# Editing a minibinder against a glutathione S-transferase

The target is glutathione S-transferase from Myxococcia.

Target sequence: MIQLYTDMSPHAWKIPIALEEMGLAYEVNHISLGAGAQKSADYLKISPWGVVPTIIDQEENDLVVIESGAILIYLAEKSGRLLPTSVAQRSRVLQWLMFHTANMGPAQSVMDLLTYEIEKPIPAAVEYYRQRALSMYDVFDRQLSENEYVAGEFSIADIAHWVYVGTHEWVGLTIDAFPNVQRWLSTMARRPGCCRGLDVPSPVKPDLVPPGEEFKKYRRYLEIVASMKRP

Starting binder sequence: GKKSGRDLWFLFKQVLVTDYKADILEESIKNKKNGNPPSTDPFAKKYAGLSLEELIEKYEEAKKRVEELLEEMKQ

Predicted starting complex, target first:
């Protein structure tokens, strides 16, 4: 049995999406980031940085796998799905997976941190990373102009990109200039495994947000996630 | 003092997951009472071995926890 340690966040969502698309059985262990459970002594034994996602593969002598990109590769090799075995095709998927891990993902994560986590705003830094992200979206869009999925056929690279590209509005990015990204988002939204995985550990329910001006942005954030499942 | 925007975001996520656990437990209780097989939902699998009494206890705990979290958001 695969034990998945997760919460509702983009890095974590990659893993249940992959598990659903690969048809792998798993159990969910919720690590509440709001409660600080990721920093508990017991969790730090399996996640040294204290983050989600983490998996334990009980079928592989309780092997612990950390880092969402490494987990995706591990699951693809375990299932024989979503990562080709030919040298050329495998290399292509890994290149676009690493484009997410080293470039597009971090750019959006830094914008999120600069916008919502640091005490004193730094507008010049936010603008720098916004332009950097848009340049990477342009590269992604051009790749999709000749490919249905980022590496050709549907792969773990698409899963990694989808959870960040689908939530681009969280950091104030727009994709009006990127028609192939828009088409790709619609294609991803039609995949039942992607939609089921995005509901783990819970579907978003914007209607549960209390009324009030102070809560309006949280309703909007949940609506953005919900829209990822609408072609 | 008042919760930060980031703290409220994390509290909303806890509300969502806890409310969903309550929904799954309610379904599990109905299945147990009616003699139906357990759900295949990844959360539901961990409840499949529990007695009806244990399921009801966990359901009530989840419902109470949702109320506590919503109240915490007001602070």
């Amino acid at each position: 049995m695969i034990q998945l340690y997760t919460d509702m966040s983009p890095h974590a969502w990659k893993i249940p999406i992959a598990l659903e698309e690969m048809g792998l059985a798993y159990e969910v262990n919720h690590i509440s980031l709001g409660a600080g459970a990721q920093k508990s002594a017991d969790y730090l034994k399996i996640s040294p940085w204290g983050v989600v996602p983490t998996i334990i593969d009980q079928e592989e002598n309780d092997l612990v796998v950390i880092e969402s990109g490494a987990i995706l590769i591990y699951l693809a090799e375990k299932s024989g799905r979503l990562l080709p075995t030919s040298v050329a095709q495998r290399s292509r998927v890994l290149q676009w997976l690493m484009f997410h891990t080293a470039n597009m993902g971090p750019a959006q994560s830094v914008m999120d941190l600069l916008t919502y986590e640091i005490e004193k705003p730094i507008p010049a830094a936010v603008e720098y990373y916004r332009q950097r992200a848009l340049s990477m979206y342009d590269v992604f869009d051009r790749q999709l102009s000749e490919n249905e999925y980022v590496a050709g056929e549907f792969s773990i690279a698409d899963i990694a990109h989808w959870v960040y590209v689908g939530t681009h509005e969280w950091v104030g990015l727009t994709i009006d200039a990127f028609p192939n990204v828009q088409r790709w988002l619609s294609t991803m939204a039609r995949r039942p495994g992607c939609c089921r995985g995005l509901d783990v550990p819970s579907p978003v329910k914007p209607d549960l947000v209390p009324p009030g001006e102070e809560f309006k942005k949280y309703r909007r954030y949940l609506e953005i996630v919900a829209s990822m499942k609408r072609p | 003092g008042k919760k930060s925007g980031r703290d409220l975001w994390f509290l909303f996520k806890q509300v969502l997951v806890t409310d969903y656990k309550a929904d799954i437990l309610e379904e599990s209780i109905k299945n147990k009472k009616n003699g139906n097989p357990p759900s295949t939902d990844p959360f539901a699998k961990k409840y499949a071995g529990l007695s009806l009494e244990e399921l009801i206890e966990k359901y009530e705990e989840a419902k109470k926890r949702v109320e506590e979290l919503l109240e915490e958001m007001k602070q």

All structures and binding effects here come from computation, not measurement.

## The middle of the first helix and the loop

Does p.Val17Asp weaken binding?

Prediction: No, binding looks unaffected. Val17, in the binder's first helix, rests against the target's Met8, His30 and Pro201. Aspartate hydrogen-bonds to target His30 and Ser32, but leaves Met8 and Pro201 and sits near the like-charged Asp7. The pose shifts, with gains and losses along the helix that may cancel. Valine stays.

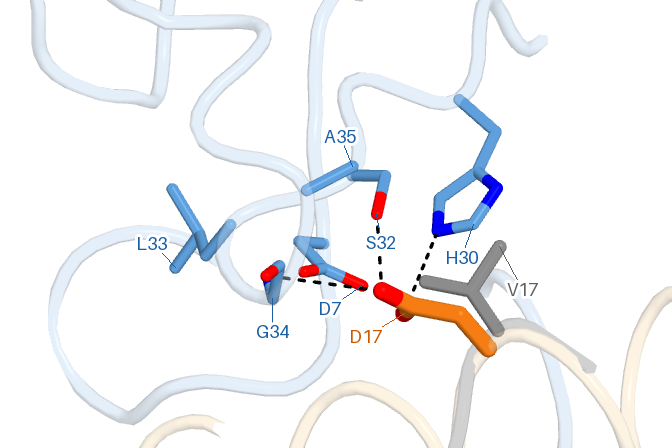
Close-up of p.Val17Asp near target Asp7, His30 and Ser32, with the old binder laid onto the new pose, the old side chain gray, the new one orange and target residues blue. Only one of the repeated predictions is pictured each time, with dashes for its possible hydrogen bonds; a bond that most other predictions lack is treated as absent in the text.

Suppose someone swaps in p.Lys45Val. Would that be an upgrade for binding?

Prediction: Yes, an upgrade. Lysine and valine at this binder loop position both lie against Glu27, on a target strand, so the contacts do not explain the gain. A short, branched side chain may make the same contact with less loss of freedom. Val45 joins the working design.

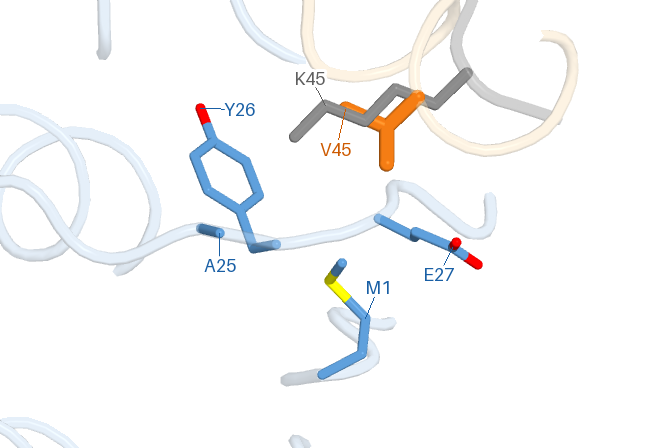
Close-up of p.Lys45Val with target Tyr26 and Glu27.

Is p.Phe43His likely to be harmful to binding?

Prediction: No, likely beneficial. Phe43, in the binder's loop, touches target Val28 and Pro201. Histidine keeps those contacts, reaches Val200 and hydrogen-bonds to the backbone of Pro201, while the binder's Pro42 trades packing on target Val28 for a backbone hydrogen bond. A ring that can both pack and hydrogen-bond seems to suit this spot. His43 is carried forward.

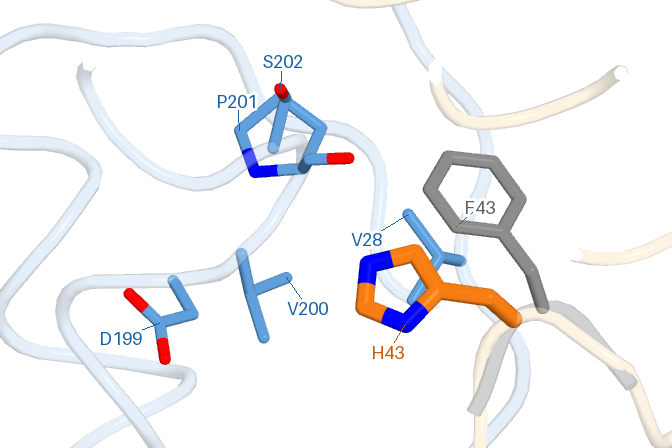
Close-up of p.Phe43His with target Val28, Val200 and Pro201.

## The helix face and the loop's Lys46

Does the p.Phe10Tyr + p.Phe12Ile + p.Gln14Asp variant bind the target more tightly than the working design?

Prediction: Yes, it binds more tightly. All three edits lie in the binder's first helix. Tyr10 covers target Leu33 and Gly34 as phenylalanine does. Ile12 keeps target Val209 and exchanges Leu208 and Pro210 for Tyr218. Asp14 hydrogen-bonds to target Ser32, which glutamine only leans on in the working design. That bond or the rearranged nonpolar packing may help, but no edit can be credited alone. All three are kept.

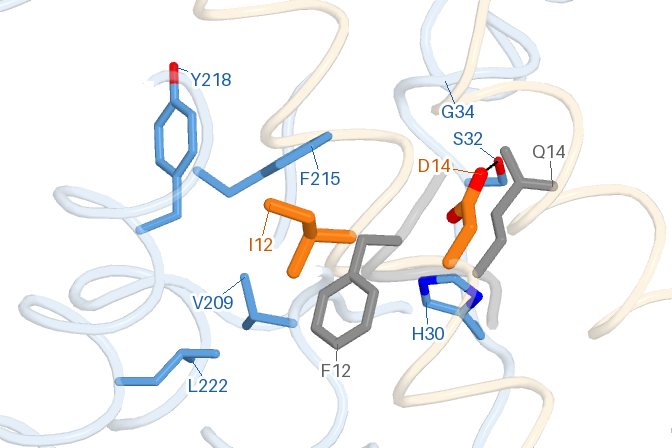
Close-up of p.Phe12Ile + p.Gln14Asp with target Ser32, Val209 and Tyr218.

Tighter or looser binding after p.Lys46Leu?

Prediction: Looser. The binder's Lys46 lies along target Glu27 and hydrogen-bonds to the backbone of Val28. Leucine keeps the packing, but its side chain cannot donate a hydrogen bond, and this tie between loop and strand disappears. That probably accounts for the drop, and lysine stays.

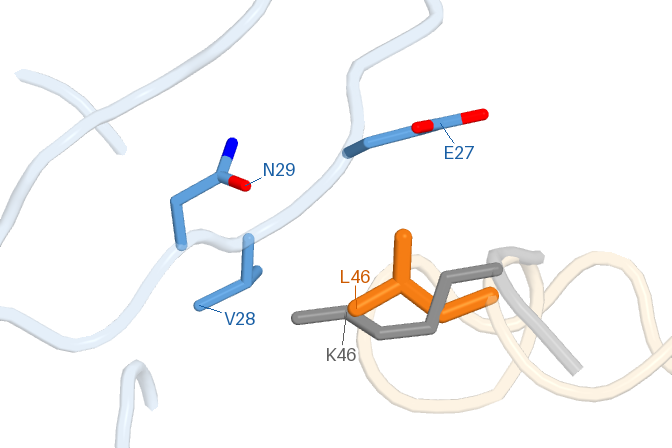
Close-up of p.Lys46Leu with target Glu27 and Val28.

Does p.Tyr10Asn weaken binding?

Prediction: No, binding looks about the same. The small, polar asparagine meets target Leu33 and Gly34 just as tyrosine does, which suggests that this helix position does not need an aromatic ring. The working design keeps Tyr10.

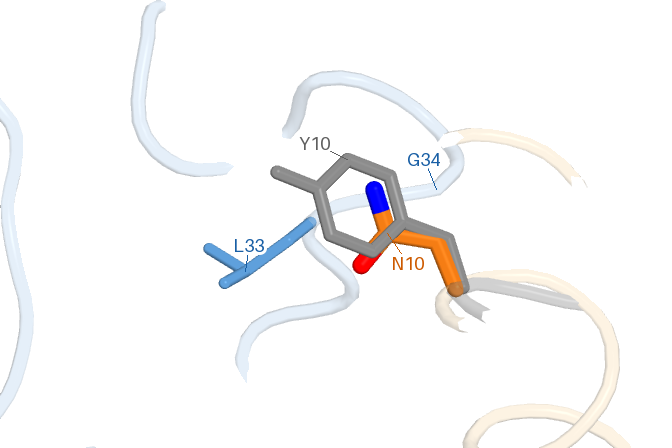
Close-up of p.Tyr10Asn with target Leu33 and Gly34.

What if p.Tyr20Met is swapped in: is that an upgrade?

Prediction: No, a downgrade. Either side chain at this helix position touches Ser202 and Pro203 in a target loop. Nearby, the binder's Leu16 moves from target Val204 to Lys205 and Leu208. The contacts give no clear cause, though a flat ring may sit against proline better than a flexible chain does. Tyr20 remains.

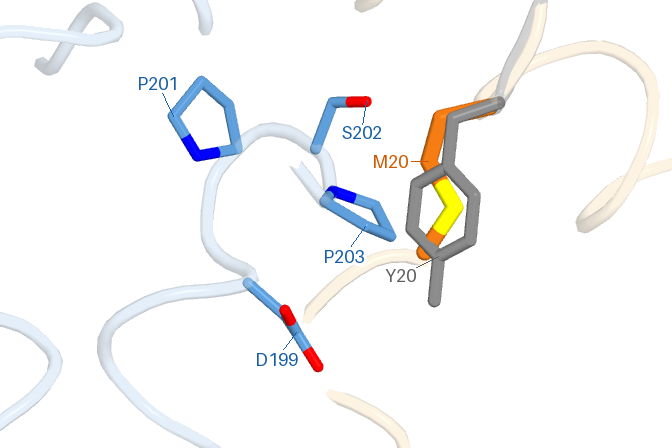
Close-up of p.Tyr20Met with target Ser202 and Pro203.

Is p.Asp19Asn likely to harm binding?

Prediction: No, likely neutral. Asp19, on the binder's first helix, forms a salt bridge with target Lys205 and touches Leu208. Uncharged asparagine keeps only the Leu208 contact. The bridge seems dispensable, perhaps because the binder's Asp23 also pairs with Lys205. The edit is not adopted.

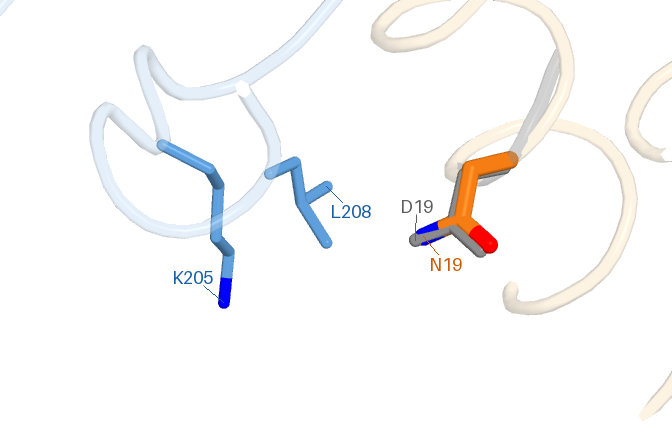
Close-up of p.Asp19Asn with target Lys205 and Leu208.

## Around the target's Met8 and Glu27

Compared with the working design, does the p.Lys13His + p.Val17Leu + p.Lys46Tyr variant hold the target more tightly?

Prediction: No; binding is far weaker. In the binder's helix, His13 still touches target Met8 but loses lysine's salt bridge to Asp7 and hydrogen bond to the Met8 backbone. Leu17 keeps valine's partners. In the loop, Tyr46 preserves the hydrogen bond to target Val28, although the binder's Pro42 loses its own. The missing Lys13 bonds are a plausible cause, but the edits cannot be separated, and none is kept.

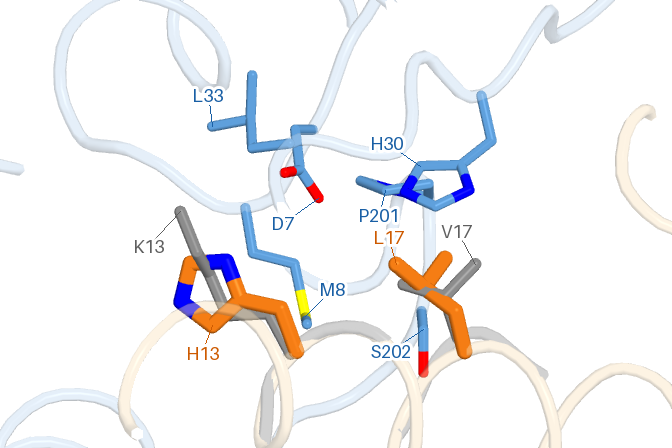
Close-up of p.Val17Leu + p.Lys13His with target Asp7, Met8, His30 and Pro201.

Is binding tighter or looser with p.Lys46Phe?

Prediction: Looser. Like leucine, phenylalanine rests on target Glu27 without the hydrogen bond to the Val28 backbone. A larger nonpolar surface apparently cannot replace that bond, so the binder keeps Lys46.

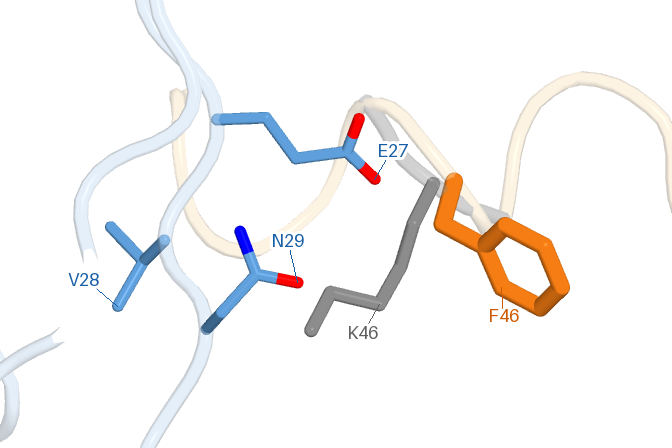
Close-up of p.Lys46Phe with target Glu27 and Val28.

Does p.Lys46Arg weaken binding?

Prediction: No, binding looks unaffected. Arginine retains lysine's packing on target Glu27 and its hydrogen bond to Val28, adding a salt bridge to Glu27 and a hydrogen bond to Asn29. The additions bring no evident gain, possibly because water competes for them. Lysine stays in the working design.

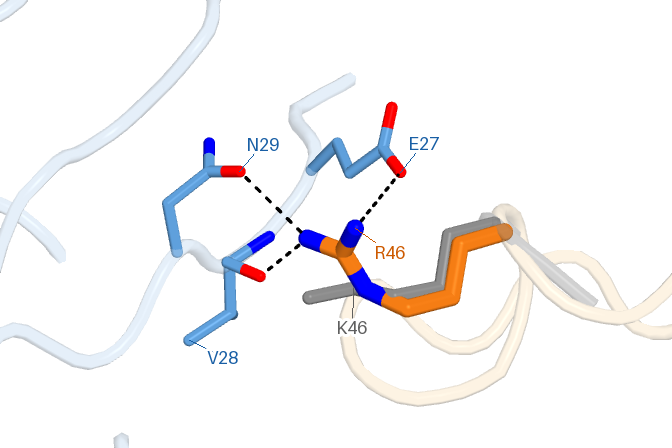
Close-up of p.Lys46Arg with target Glu27, Val28 and Asn29.

## The Lys205 and Glu27 edges

Suppose the binder takes on p.Leu16Phe + p.Asp19Pro + p.Asp23Glu. Would that be an upgrade?

Prediction: No, a large downgrade. The binder's Leu16 sits among target Met8, Val204 and Leu222; phenylalanine leaves Val204 and spreads to Lys205, Leu208 and Val209. Neither Pro19 nor Glu23 makes lasting contact, so the aspartates' salt bridges to target Lys205 vanish, as does the one between binder Lys13 and target Asp7. Proline may also distort the helix. Any of these could contribute, and the variant is set aside.

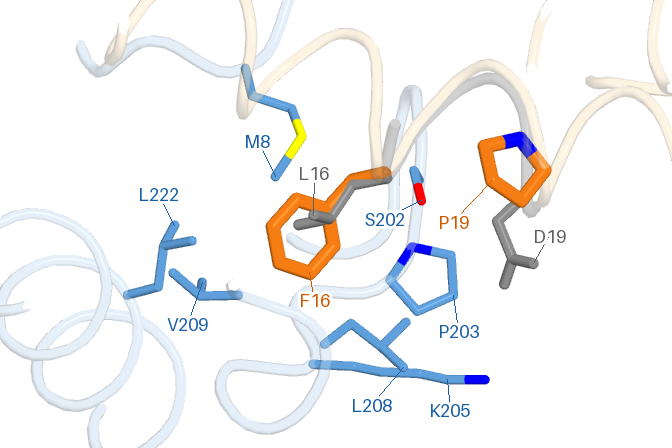
Close-up of p.Leu16Phe + p.Asp19Pro with target Met8, Lys205, Leu208 and Leu222.

Is p.Val45Ala likely to be harmful?

Prediction: Yes, likely very harmful. Valine in the binder's loop lies against target Glu27, whereas alanine makes no persistent contact with the target. Lysine also reaches Glu27, so alanine is probably too short, though that loss alone hardly explains so large a fall. Val45 stays.

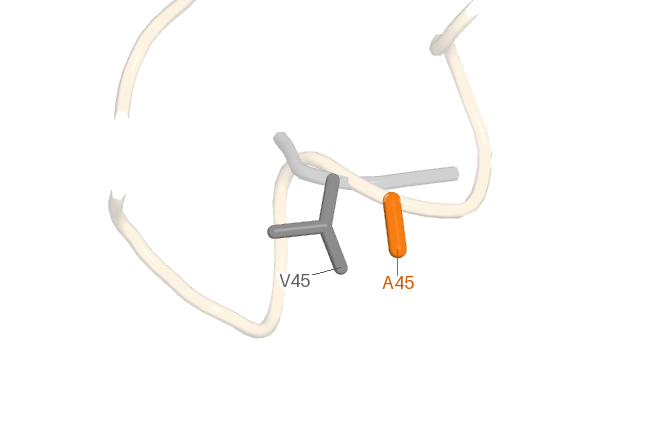
Close-up of p.Val45Ala, with the old binder laid onto the new pose and no target residue near enough to draw.

## The start and middle of the first helix

Does the p.Arg6Phe + p.Leu16Ala + p.Lys46Met variant bind the target more tightly than the working design?

Prediction: No; binding is weaker. Phe6, early in the binder's helix, touches target Glu117 but cannot form arginine's salt bridge. Ala16 keeps target Met8 and the backbone hydrogen bond to Ser202, but falls short of Val204 and Leu222. Met46 rests on target Glu27 and Val28 without lysine's hydrogen bond. Each edit removes something, so the blame cannot be assigned, and none is carried forward.

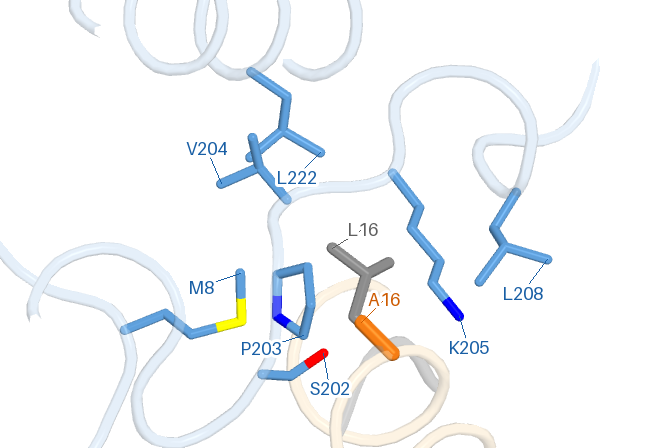
Close-up of p.Leu16Ala with target Met8, Ser202, Val204 and Leu222.

Tighter or looser binding after p.Arg6Lys?

Prediction: Neither, really. Lysine loses arginine's packing against target Glu117 but keeps the salt bridge, suggesting that either positive side chain serves here. The binder retains Arg6.

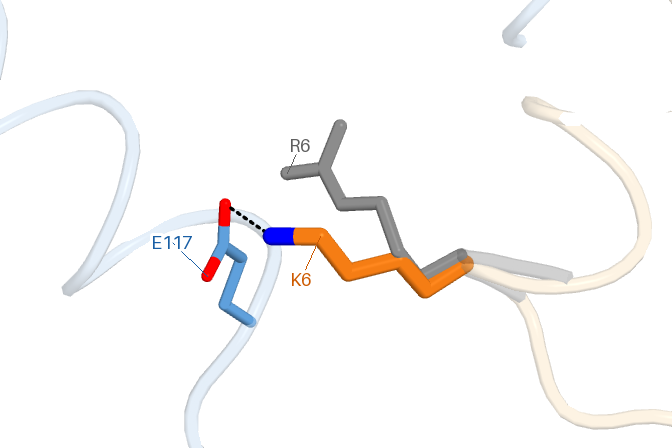
Close-up of p.Arg6Lys with target Glu117.

Does p.Val17Gln weaken binding?

Prediction: Yes, it does. Glutamine hydrogen-bonds to target His30 and still touches Pro201, but gives up valine's contacts with Met8 and Ser202. The binder's Leu16 also loses its backbone hydrogen bond to target Ser202. Since aspartate is tolerated in the starting design, with a shifted pose, this local disruption seems a better explanation than polarity alone. Val17 remains.

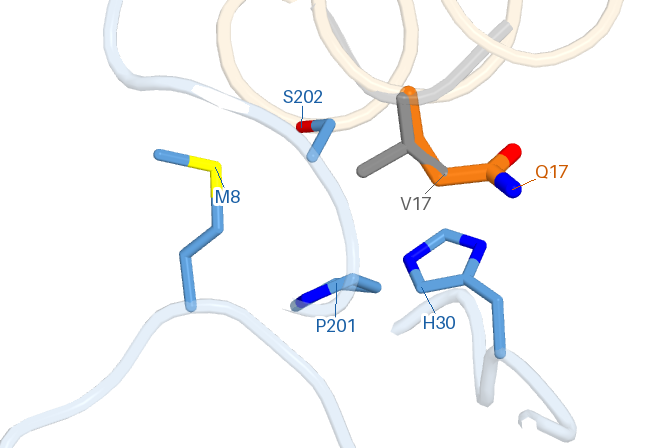
Close-up of p.Val17Gln with target Met8, His30, Pro201 and Ser202.

Suppose someone swaps in p.Leu16Tyr. Is that an upgrade for binding?

Prediction: No, a downgrade. Tyrosine keeps leucine's contacts, extends to target Lys205, Leu208 and Val209, and hydrogen-bonds to the Lys205 backbone, while the binder's Lys13 stops packing on target Asp7. The broader contact does not explain the loss; the ring may be too bulky to settle comfortably. Leu16 is kept.

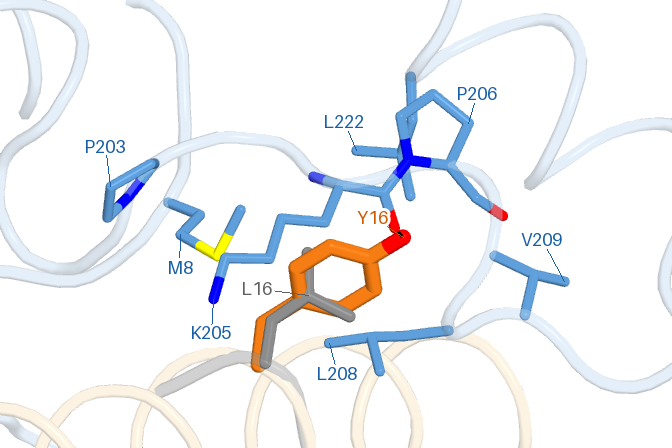
Close-up of p.Leu16Tyr with target Met8, Lys205, Leu208 and Val209.

## The interface as a whole

The best design carries p.Phe10Tyr + p.Phe12Ile + p.Gln14Asp + p.Phe43His + p.Lys45Val. It is predicted to bind far better than the starting binder, with a confidently modelled interface.

Final binder sequence: GKKSGRDLWYLIKDVLVTDYKADILEESIKNKKNGNPPSTDPHAVKYAGLSLEELIEKYEEAKKRVEELLEEMKQ

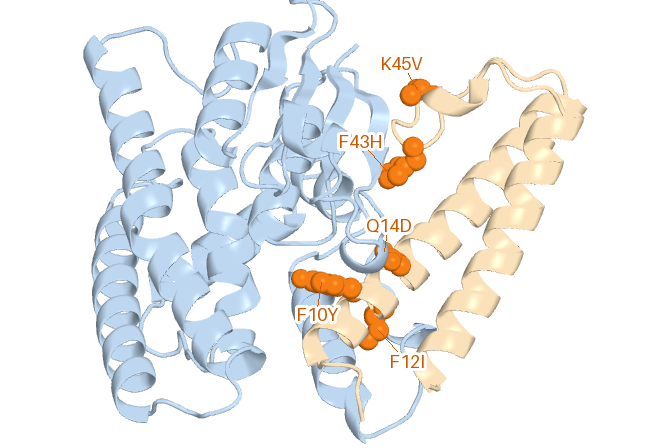
The whole final complex, with the target pale blue, the binder pale orange and the side chains that differ from the start as orange spheres.

What does this target want from a binder?

The predictions favor a helix with nonpolar side chains against the target's Met8 and its 200–222 stretch. On the binder, that means medium-sized leucine at 16, compact valine at 17 and a ring at 20. Ile12 and Asp14 belong to a favorable set of edits, though neither is tested alone, and Leu8 and Trp9 pack on a target helix but are never varied.

Around this core, the modelled binder matches the target's charges: arginine or lysine at 6 for Glu117, Lys13 for Asp7, and Asp19 and Asp23 for Lys205. Binder positions 10 and 19 each tolerate asparagine.

In the binder's loop, the predictions favor histidine at 43 to bond with the target's Pro201 backbone, valine at 45 against Glu27, and lysine or arginine at 46 to donate a hydrogen bond to the Val28 backbone.

They argue against alanine at 45, purely nonpolar side chains at 46, tyrosine at 16, glutamine at 17 and methionine at 20. Proline within the helix and the loss of Lys13 are also suspect, though both appear only alongside other edits. As Arg46 and Tyr16 show, extra contacts do not guarantee tighter predicted binding.